The surface this binder covers is a cluster of loops edged by helices, where exposed hydrophobic side chains lie among charged ones. It belongs to a WecB/TagA/CpsF family glycosyltransferase from Stenotrophomonas, and the binder is a nanobody of 123 residues.

Target sequence: MAGTSEAVAALQQLTALLGRRHDDWRTFKAYGERALLISFVNPHAVRMTIDRPGYASDLAGMDVLLPDGNLLAASASRQLGRVIARESFDGNSLAPEVFAFCRTHALKVALVGGVDGVAERAAAVFATEFDVDVAYARSGFFNGEGDVHACYDRLRALNVDVVICGMGAPHQERFLLGLKNSGWTGLGFTCGGYLDQALDGGVKYYPEWVNRFNLRAPYRLFREPGRLWRRYLIEYLPFVVADLRLRMARGPALPGAEP

Starting nanobody: QWQLVESGGGLVQAGGSLRLSCTASGFTVEDYIMGWYRQTAGNEREWVAFISDGGYTLAADSVKGRFTISRDNAKNTVYLQMNSLKPEDTAVYYCAAFVYEDDSSVYYPYRYWGQGTPVTVSS

The predicted pose of the binder on its target:
């Protein structure tokens, strides 16, 4: 277990990254000129910052970092004295908006992530459901550095405008940063386990009432209890300790907290 | 140390059946996404079927309805039941575990492979 001081420092570091001013992907028009990399972090990122050297630098390499879920967003908002809105790349929030943006602007999409076959299956579903051009899809598992570089070359050769990368932290951030450094331009999003949901029945496999009422997380906890409960009860502990200590040390919100 | 051992391969007539087994040691198959791949000479390995850590299964379109992946957690073993075999199913079949855990010397997710078991389907 990391010490309380170490956890506080990690949360403060993440909060600084979440507080950076950034371009809005919704207004991005620099296709062919530069890349804009967007990633999402949840409270587990505190533990990762402590345990994995270089993770904070990987996150700092993203142009936009957004808090996934209420806990981290609320903590960051309290520390910064302004509203930091939560965002999640999932089927009930950001993903449909991104695909609608891609359709509207006739953008080429690539999916990189999941085990073999998953991205390809998702591509077929997304092309039909969202009427988007998914020009490339492959797994997030590579056969060495040469395979990674060949993937970068392929994405550039195909003139892919939007890359959605679901390789999990920190791999997805490292992948997108390497892609940007290779000379690729466009929008890059990390999506965590979004593409992997195809192994759990795909984007259409949940009962409609589960999707309609935003019950995917509770539904999955029932279906896969060991992994998800460990995530919520154990892996968030450094964040909880750090957040509590920061709240105790500062007291109520300060003047200027208005958005 | 991790080990994956495939068995059950062999020569079979078209239309026949085989059951491949993949027994793991050093880790619990239930904790990982497990899969079967196949490879013919001069080609890349082709995914065949996967079973998620939650038990959901997916098969490639080329084998859908003919091949079924399953898991026996008590034996720490993953199976591939192959029915209605065709000559084009002839390949070396590999079991794999999908590893997301970062290895600081390797900066991307990787597959941990077994040694393979050959399957020949005669016409």
């Amino acid at each position: 277990m990391a010490g309380t001081s170490e956890a506080v420092a990690a949360l403060q570091q993440l909060t600084a990254l979440l507080g950076r001013r950034h371009d809005d992907w919704r207004t991005f028009k620099a296709y062919g000129e530069r890349a804009l990399l967007i990633s999402f972090v949840n409270p587990h990122a505190v533990r990762m910052t402590i345990d994995r050297p270089g993770y904070a630098s990987d996150l700092a390499g993203m142009d936009v970092l957004l808090p996934d879920g209420n806990l981290l967003a609320a903590s960051a908002s309290r520390q910064l004295g302004r509203v930091i809105a939560r965002e999640s790349f999932d089927g009930n929030s950001l993903a449909p908006e991104v695909f609608a943006f891609c359709r509207t602007h006739a953008l080429k999409v690539a999916l990189v992530g999941g085990v073999d076959g998953v991205a390809e299956r998702a591509a077929a579903v997304f092309a039909t459901e969202f009427d988007v051009d998914v020009a490339y899809a492959r797994s997030g598992f590579f056969n060495g550095e040469g395979d990674v570089h060949a993937c970068y070359d392929r994405l550039r050769a195909l003139n892919v405008d939007v890359v959605i990368c679901g390789m999990g932290a920190p791999h997805q951030e490292r992948f997108l940063l390497g892609l940007k450094n290779s000379g690729w331009t466009g929008l890059g999003f990390t999506c965590g386990g979004y593409l992997d949901q195809a192994l759990d029945g795909g984007v259409k496999y949940y009962p409609e009432w589960v999707n309609r009422f935003n019950l995917r997380a509770p539904y999955r906890l029932f279906r896969e209890p060991g992994r998800l409960w460990r995530r919520y009860l154990i892996e968030y502990l450094p964040f909880v300790v750090a957040d509590l200590r920061l709240r105790m040390a500062r007291g109520p919100a300060l003047p200027g907290a208005e958005p | 140390q991790w080990q994956l051992v495939e068995s059950g391969g062999g020569l079979v007539q078209a239309g026949g059946s085989l059951r491949l087994s993949c027994t793991a040691s050093g880790f619990t198959v239930e904790d990982y996404i497990m899969g079967w791949y196949r490879q013919t000479a001069g080609n890349e390995r082709e995914w065949v079927a996967f079973i998620s850590d939650g038990g959901y299964t997916l098969a490639a379109d080329s084998v859908k309805g003919r091949f079924t992946i399953s898991r026996d957690n008590a034996k720490n073993t993953v199976y591939l039941q192959m029915n209605s075999l065709k000559p084009e199913d002839t390949a070396v079949y590999y079991c794999a575990a999908f590893v997301y855990e970062d290895d600081s010397s390797v900066y991307y997710p990787y597959r941990y492979w077994g040694q393979g078991t050959p399957v020949t389907v005669s016409s």

Every structure and effect described here rests on computer prediction of the interface, not on measurement. Residues are numbered sequentially along each chain rather than by an antibody scheme.

At the start, the nanobody's Ile33, Tyr37, Trp47 and Phe50 gather around target Val115 and Asp116. Its third binding loop, CDR3, spreads across target Phe141, Met167 and His171 and reaches target Arg52 and Arg174. Each round mutates the working design, the best nanobody so far.

Round 1 changes tyrosine 56 to serine, phenylalanine 98 to tryptophan and tyrosine 100 to leucine. Tyr56 lies against target Leu199, Asp200 and Gly201, Phe98 against target Val115 and Phe141, and Tyr100 against target Phe141 and Met167. With these mutations in place, predicted binding falls sharply. No reliable pose emerges, and the loss cannot be assigned to any one change.

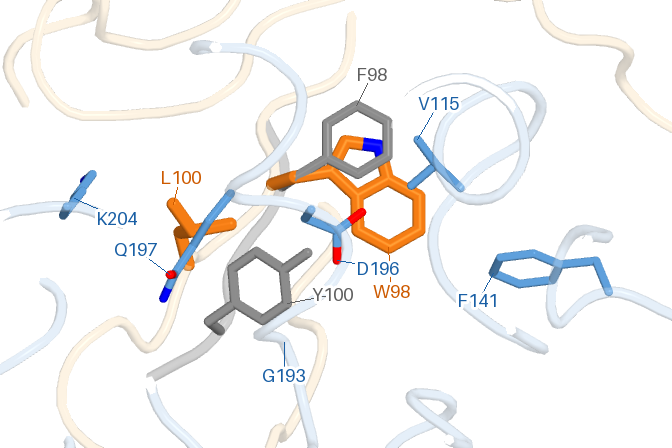
Tyrosine 100 to leucine and phenylalanine 98 to tryptophan, binders superposed, with old side chains gray, new ones orange and target residues, including Val115 and Phe141, blue. Each close-up shows one of several predicted models, with close polar atoms joined by dashes; a bond that most other predictions lack is treated as absent in the text.

Round 2 changes tyrosine 32 to valine, tyrosine 100 to proline and arginine 111 to threonine. Tyr32 has no lasting contact, the Tyr100 backbone hydrogen-bonds to target His171, and Arg111 forms a salt bridge with target Asp116 and hydrogen bonds to the target's Phe141 loop. The combination is predicted to be strongly affinity-reducing. The binder cannot be placed with confidence. Proline may distort CDR3, but its effect is not isolated.

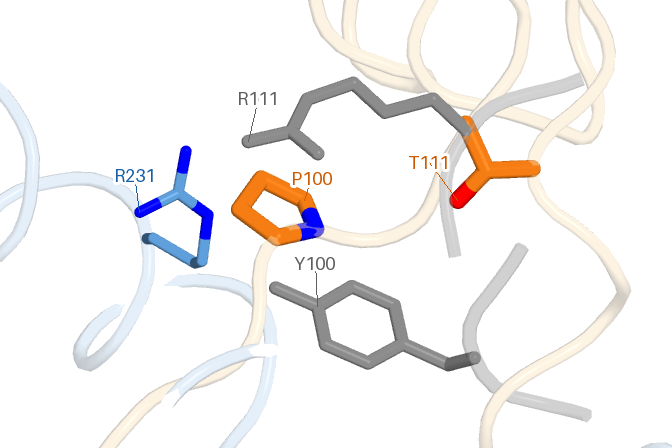
Arginine 111 to threonine and tyrosine 100 to proline, binders superposed, with target Arg231.

Round 3 changes tyrosine 107 to alanine. The tyrosine rests on target Arg174, and its backbone hydrogen-bonds to target His171. The variant brings no predicted gain or loss and is set aside. The backbone bond survives and binder Asp102 picks up target Pro170, so the ring appears dispensable.

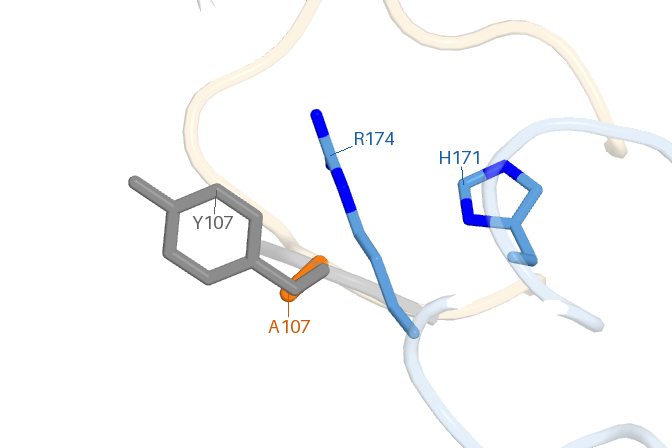
Tyrosine 107 to alanine, with target His171 and Arg174.

Round 4 changes tyrosine 100 to asparagine, replacing the ring that touches target Phe141 and Met167. Compared with the working design, the variant ranks higher for predicted binding and takes its place. Asn100 still touches target Phe141, and it hydrogen-bonds to target His171 and the backbone of target Met167. A small amide, able to both donate and accept hydrogen bonds, probably suits these polar groups better than a bulky ring.

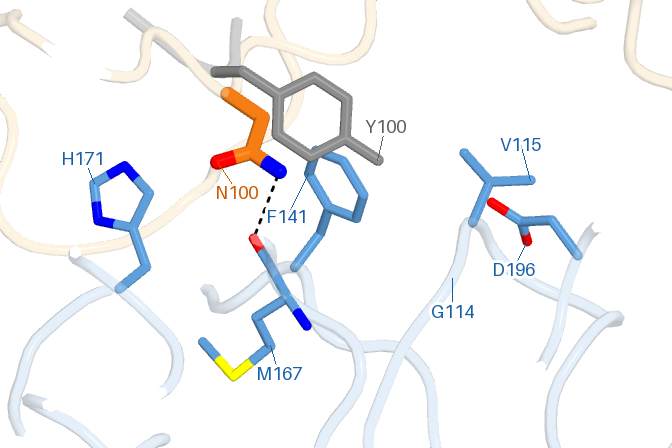
Tyrosine 100 to asparagine, with target residues including Phe141, Met167 and His171.

Round 5 changes proline 109 to glutamate. The proline nestles among target Phe141, Met167 and His171, and shares a backbone hydrogen bond with target Phe142. With glutamate in place, predicted binding drops steeply. The nanobody adopts a different pose, in which Glu109 pairs with target Arg52. A charge is probably unwelcome in the largely nonpolar spot that proline fills.

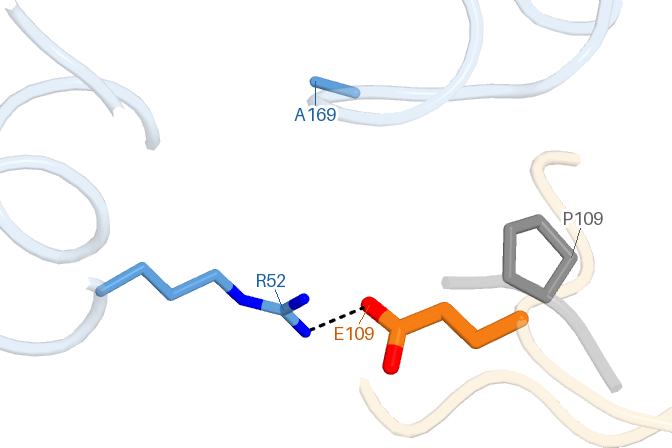
Proline 109 to glutamate, binders superposed, with target Arg52 and Ala169.

Round 6 changes proline 109 to leucine, at the same spot beside target Phe141, Met167 and His171. The mutation is computed to be strongly affinity-reducing. It yields no dependable pose. Hydrophobicity alone seems insufficient here: proline's compact ring and restricted backbone may be what shape the loop to fit.

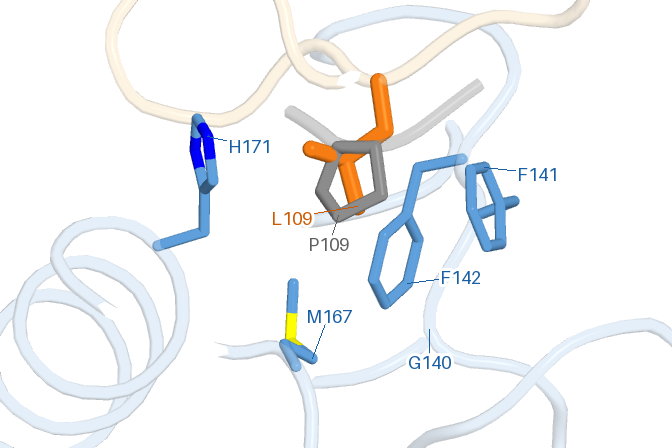
Proline 109 to leucine, with target residues including Phe141, Met167 and His171.

Round 7 changes arginine 111 to isoleucine. The arginine pairs with target Asp116, leans on target Phe141, and hydrogen-bonds to that residue's backbone and to target Asn143. The variant is predicted to bind no better and no worse, so arginine stays. Ile111 keeps only the packing against target Phe141, and some contacts elsewhere disappear. New hydrogen bonds, from binder Tyr108 to the target Glu145 backbone and from binder Trp113 to target Asn143, may compensate.

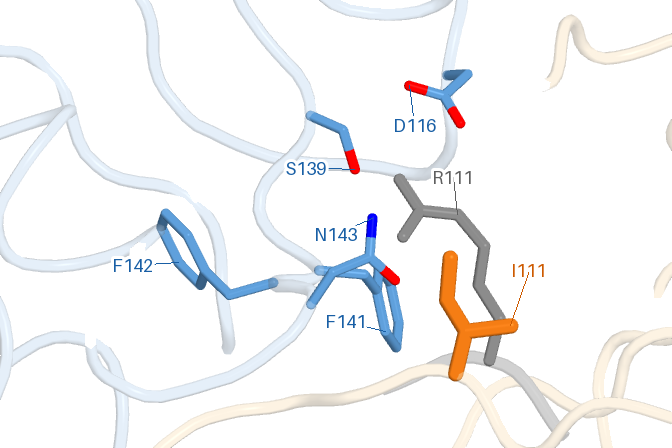
Arginine 111 to isoleucine, with target residues including Asp116, Phe141 and Asn143.

Round 8 changes phenylalanine 98 to valine, where the ring spans target Val115 and Phe141. Against the working design, the variant ranks far lower for predicted binding. The pose changes, and Val98 touches only target Val115. Valine is probably too short to bridge the two hydrophobic side chains.

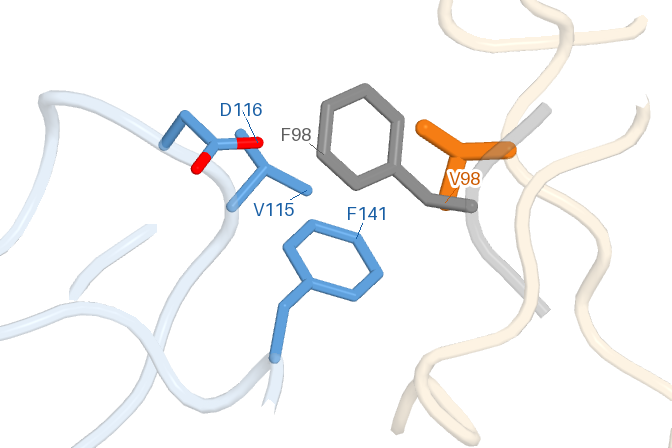
Phenylalanine 98 to valine, with target Val115, Asp116 and Phe141.

Round 9 changes tyrosine 107 to glycine, removing the side chain that lies on target Arg174. With glycine in place, predicted binding rises, and the mutation joins the working design. The backbone bond to target His171 remains, and binder Lys64 no longer sits near the like charge of target Arg121. Since alanine brings no gain in round 3, the benefit may come from glycine's backbone freedom more than from losing the ring.

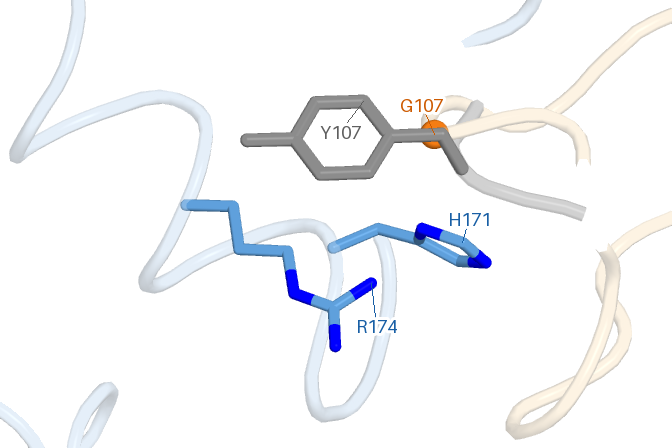
Tyrosine 107 to glycine, with target His171 and Arg174.

Round 10 changes tyrosine 56 to serine, phenylalanine 98 to leucine and serine 104 to aspartate. Tyr56 now touches target Asp200, Phe98 spans target Val115 and Phe141, and Ser104 has no regular partner. The set is predicted to be affinity-enhancing, and all three mutations are carried forward. Ser56 makes no lasting contact, Leu98 retains both hydrophobic partners, and Asp104 forms a salt bridge with target Arg174. The new charge pair may help, but no single mutation can take the credit.

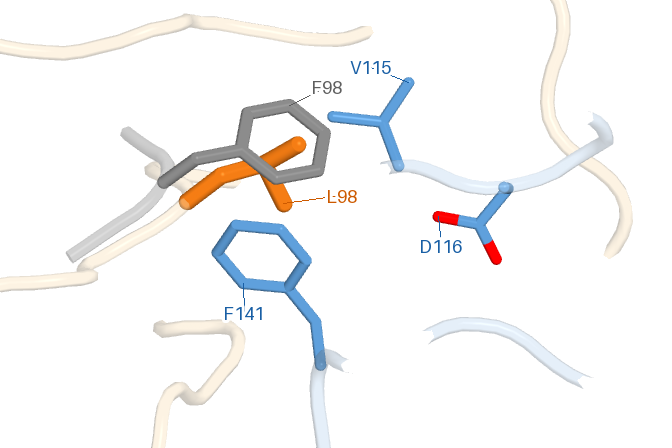
Phenylalanine 98 to leucine, with target Val115, Asp116 and Phe141.

Round 11 changes glycine 107 to valine, where the backbone hydrogen-bonds to target His171. The variant is dropped, as it is expected to bind far worse. That bond persists, but binder Asp102 loses its salt bridge to target Arg52, and binder Arg111 trades a backbone bond with target Phe142 for a hydrogen bond to target Ser139. Valine branches close to the backbone and may force a loop shape that unsettles these neighbours.

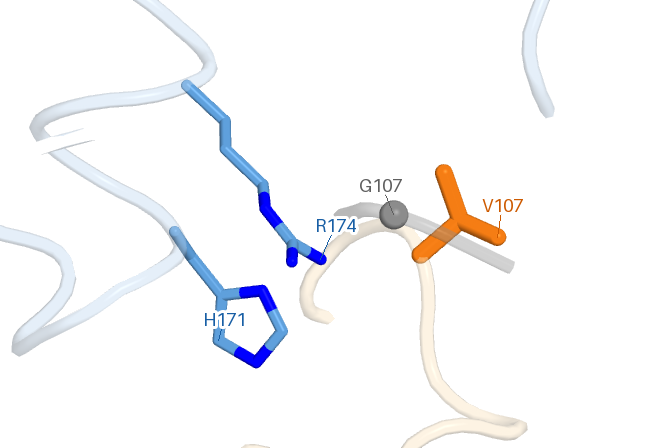
Glycine 107 to valine, with target His171 and Arg174.

Round 12 changes valine 106 to lysine, at a CDR3 position with no consistent target contact. The variant ranks about level with the working design for predicted binding and is not kept. The pose shifts, yet lysine finds no partner either, which probably explains the indifference.

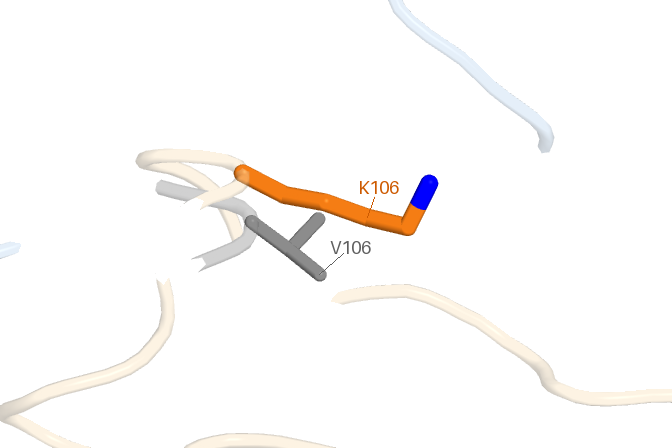
Valine 106 to lysine, with no target residue near enough to draw.

Round 13 changes aspartate 104 to glutamate, lengthening the acid that pairs with target Arg174. With glutamate in place, predicted binding stays level, so aspartate remains. Glu104 keeps the salt bridge and also touches target Arg52, while binder Asp102 loses contact with target Met48. The site seems to accommodate either length.

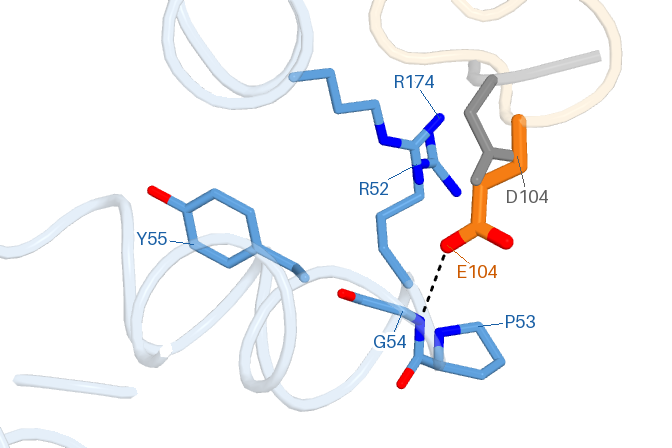
Aspartate 104 to glutamate, with target residues including Arg52 and Arg174.

Round 14 changes tyrosine 108 to arginine, proline 109 to threonine and arginine 111 to tryptophan. Tyr108 lies along target Phe142, Gly144, Glu145 and Val148, while Pro109 and Arg111 both engage target Phe141 and Phe142. The trio is predicted to be severely affinity-reducing. No trustworthy pose results. Replacing Pro109 could be enough, given rounds 5 and 6, but the three effects cannot be separated.

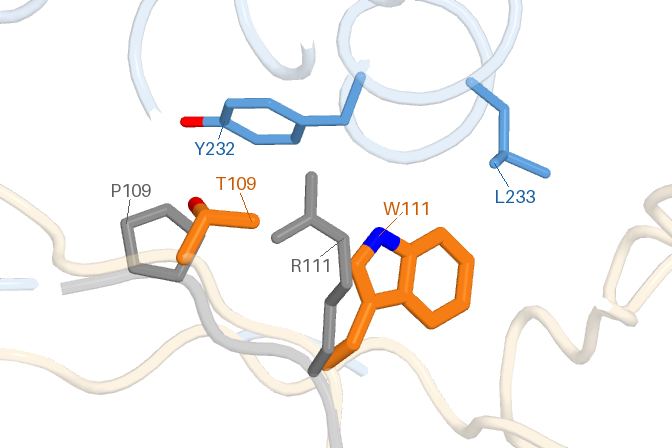
Arginine 111 to tryptophan and proline 109 to threonine, binders superposed, with target Tyr232 and Leu233.

Round 15 changes aspartate 104 to glutamine, removing the charge opposite target Arg174. The variant shows neither gain nor loss in modelled binding and is set aside. Gln104 has no stable contact. Binder Asn100 regains a hydrogen bond to target His171, and binder Asp102 exchanges target Met48 for Pro170. The salt bridge therefore seems either minor or readily compensated.

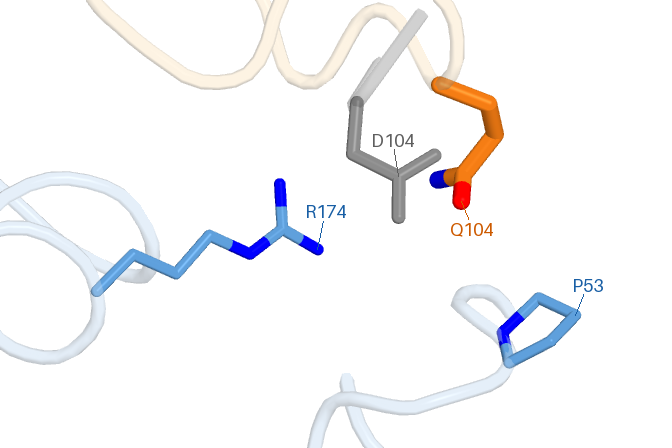
Aspartate 104 to glutamine, with target Pro53 and Arg174.

Round 16 changes glutamate 101 to aspartate, valine 106 to leucine and arginine 111 to glutamine. The Glu101 backbone hydrogen-bonds to target His171, Val106 lacks a partner, and Arg111 links target Asp116 to the target's Phe141 loop. Set against the working design, the variant ranks far lower for predicted binding. Its pose is too uncertain for contacts to explain why.

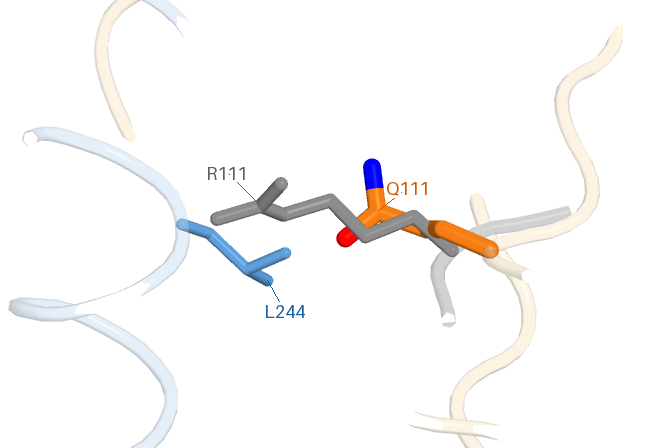
Arginine 111 to glutamine, binders superposed, with target Leu244.

The best design overall is the one from round 10. It carries tyrosine 56 to serine, phenylalanine 98 to leucine, tyrosine 100 to asparagine, serine 104 to aspartate and tyrosine 107 to glycine. Its interface is modelled with confidence, and its predicted binding is far better than that of the starting nanobody.

Final nanobody: QWQLVESGGGLVQAGGSLRLSCTASGFTVEDYIMGWYRQTAGNEREWVAFISDGGSTLAADSVKGRFTISRDNAKNTVYLQMNSLKPEDTAVYYCAALVNEDDDSVGYPYRYWGQGTPVTVSS

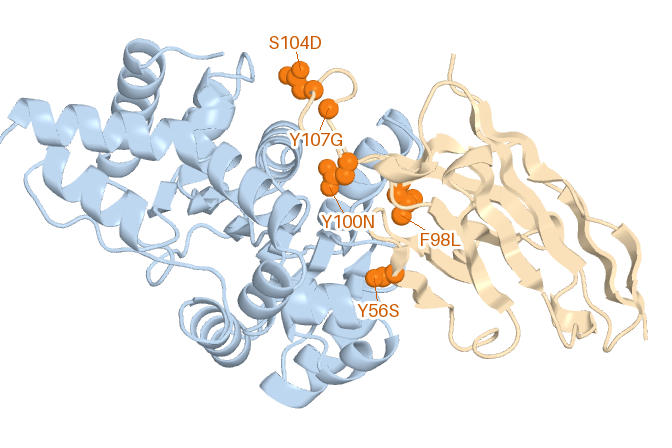
The whole final complex, with the target pale blue, the binder pale orange and the side chains that differ from the start as orange spheres.

Against this target, the predictions favor a CDR3 that fits closely around target Phe141. They favor proline at binder position 109, a small hydrogen-bonding amide at 100, glycine at 107, and a hydrophobic side chain at 98, leucine or phenylalanine, long enough to reach both target Val115 and Phe141.

Around this core, binder Ile33, Tyr37, Trp47 and Phe50 cover target Val115 and Asp116, binder Asp102 pairs with target Arg52, and binder Tyr108 lies against target Phe142 and Val148, although none of these is varied alone. Binder Asp104 and Arg111 complement target Arg174 and Asp116, yet either salt bridge can be given up without a predicted cost. Binder positions 56 and 106 appear to need no target contact.

The predictions disfavor replacing the binder's Pro109 with a charged or larger residue, shortening position 98 to valine, and putting valine at 107. Combined changes that include binder position 111 also fare badly, even though isoleucine alone is tolerated there.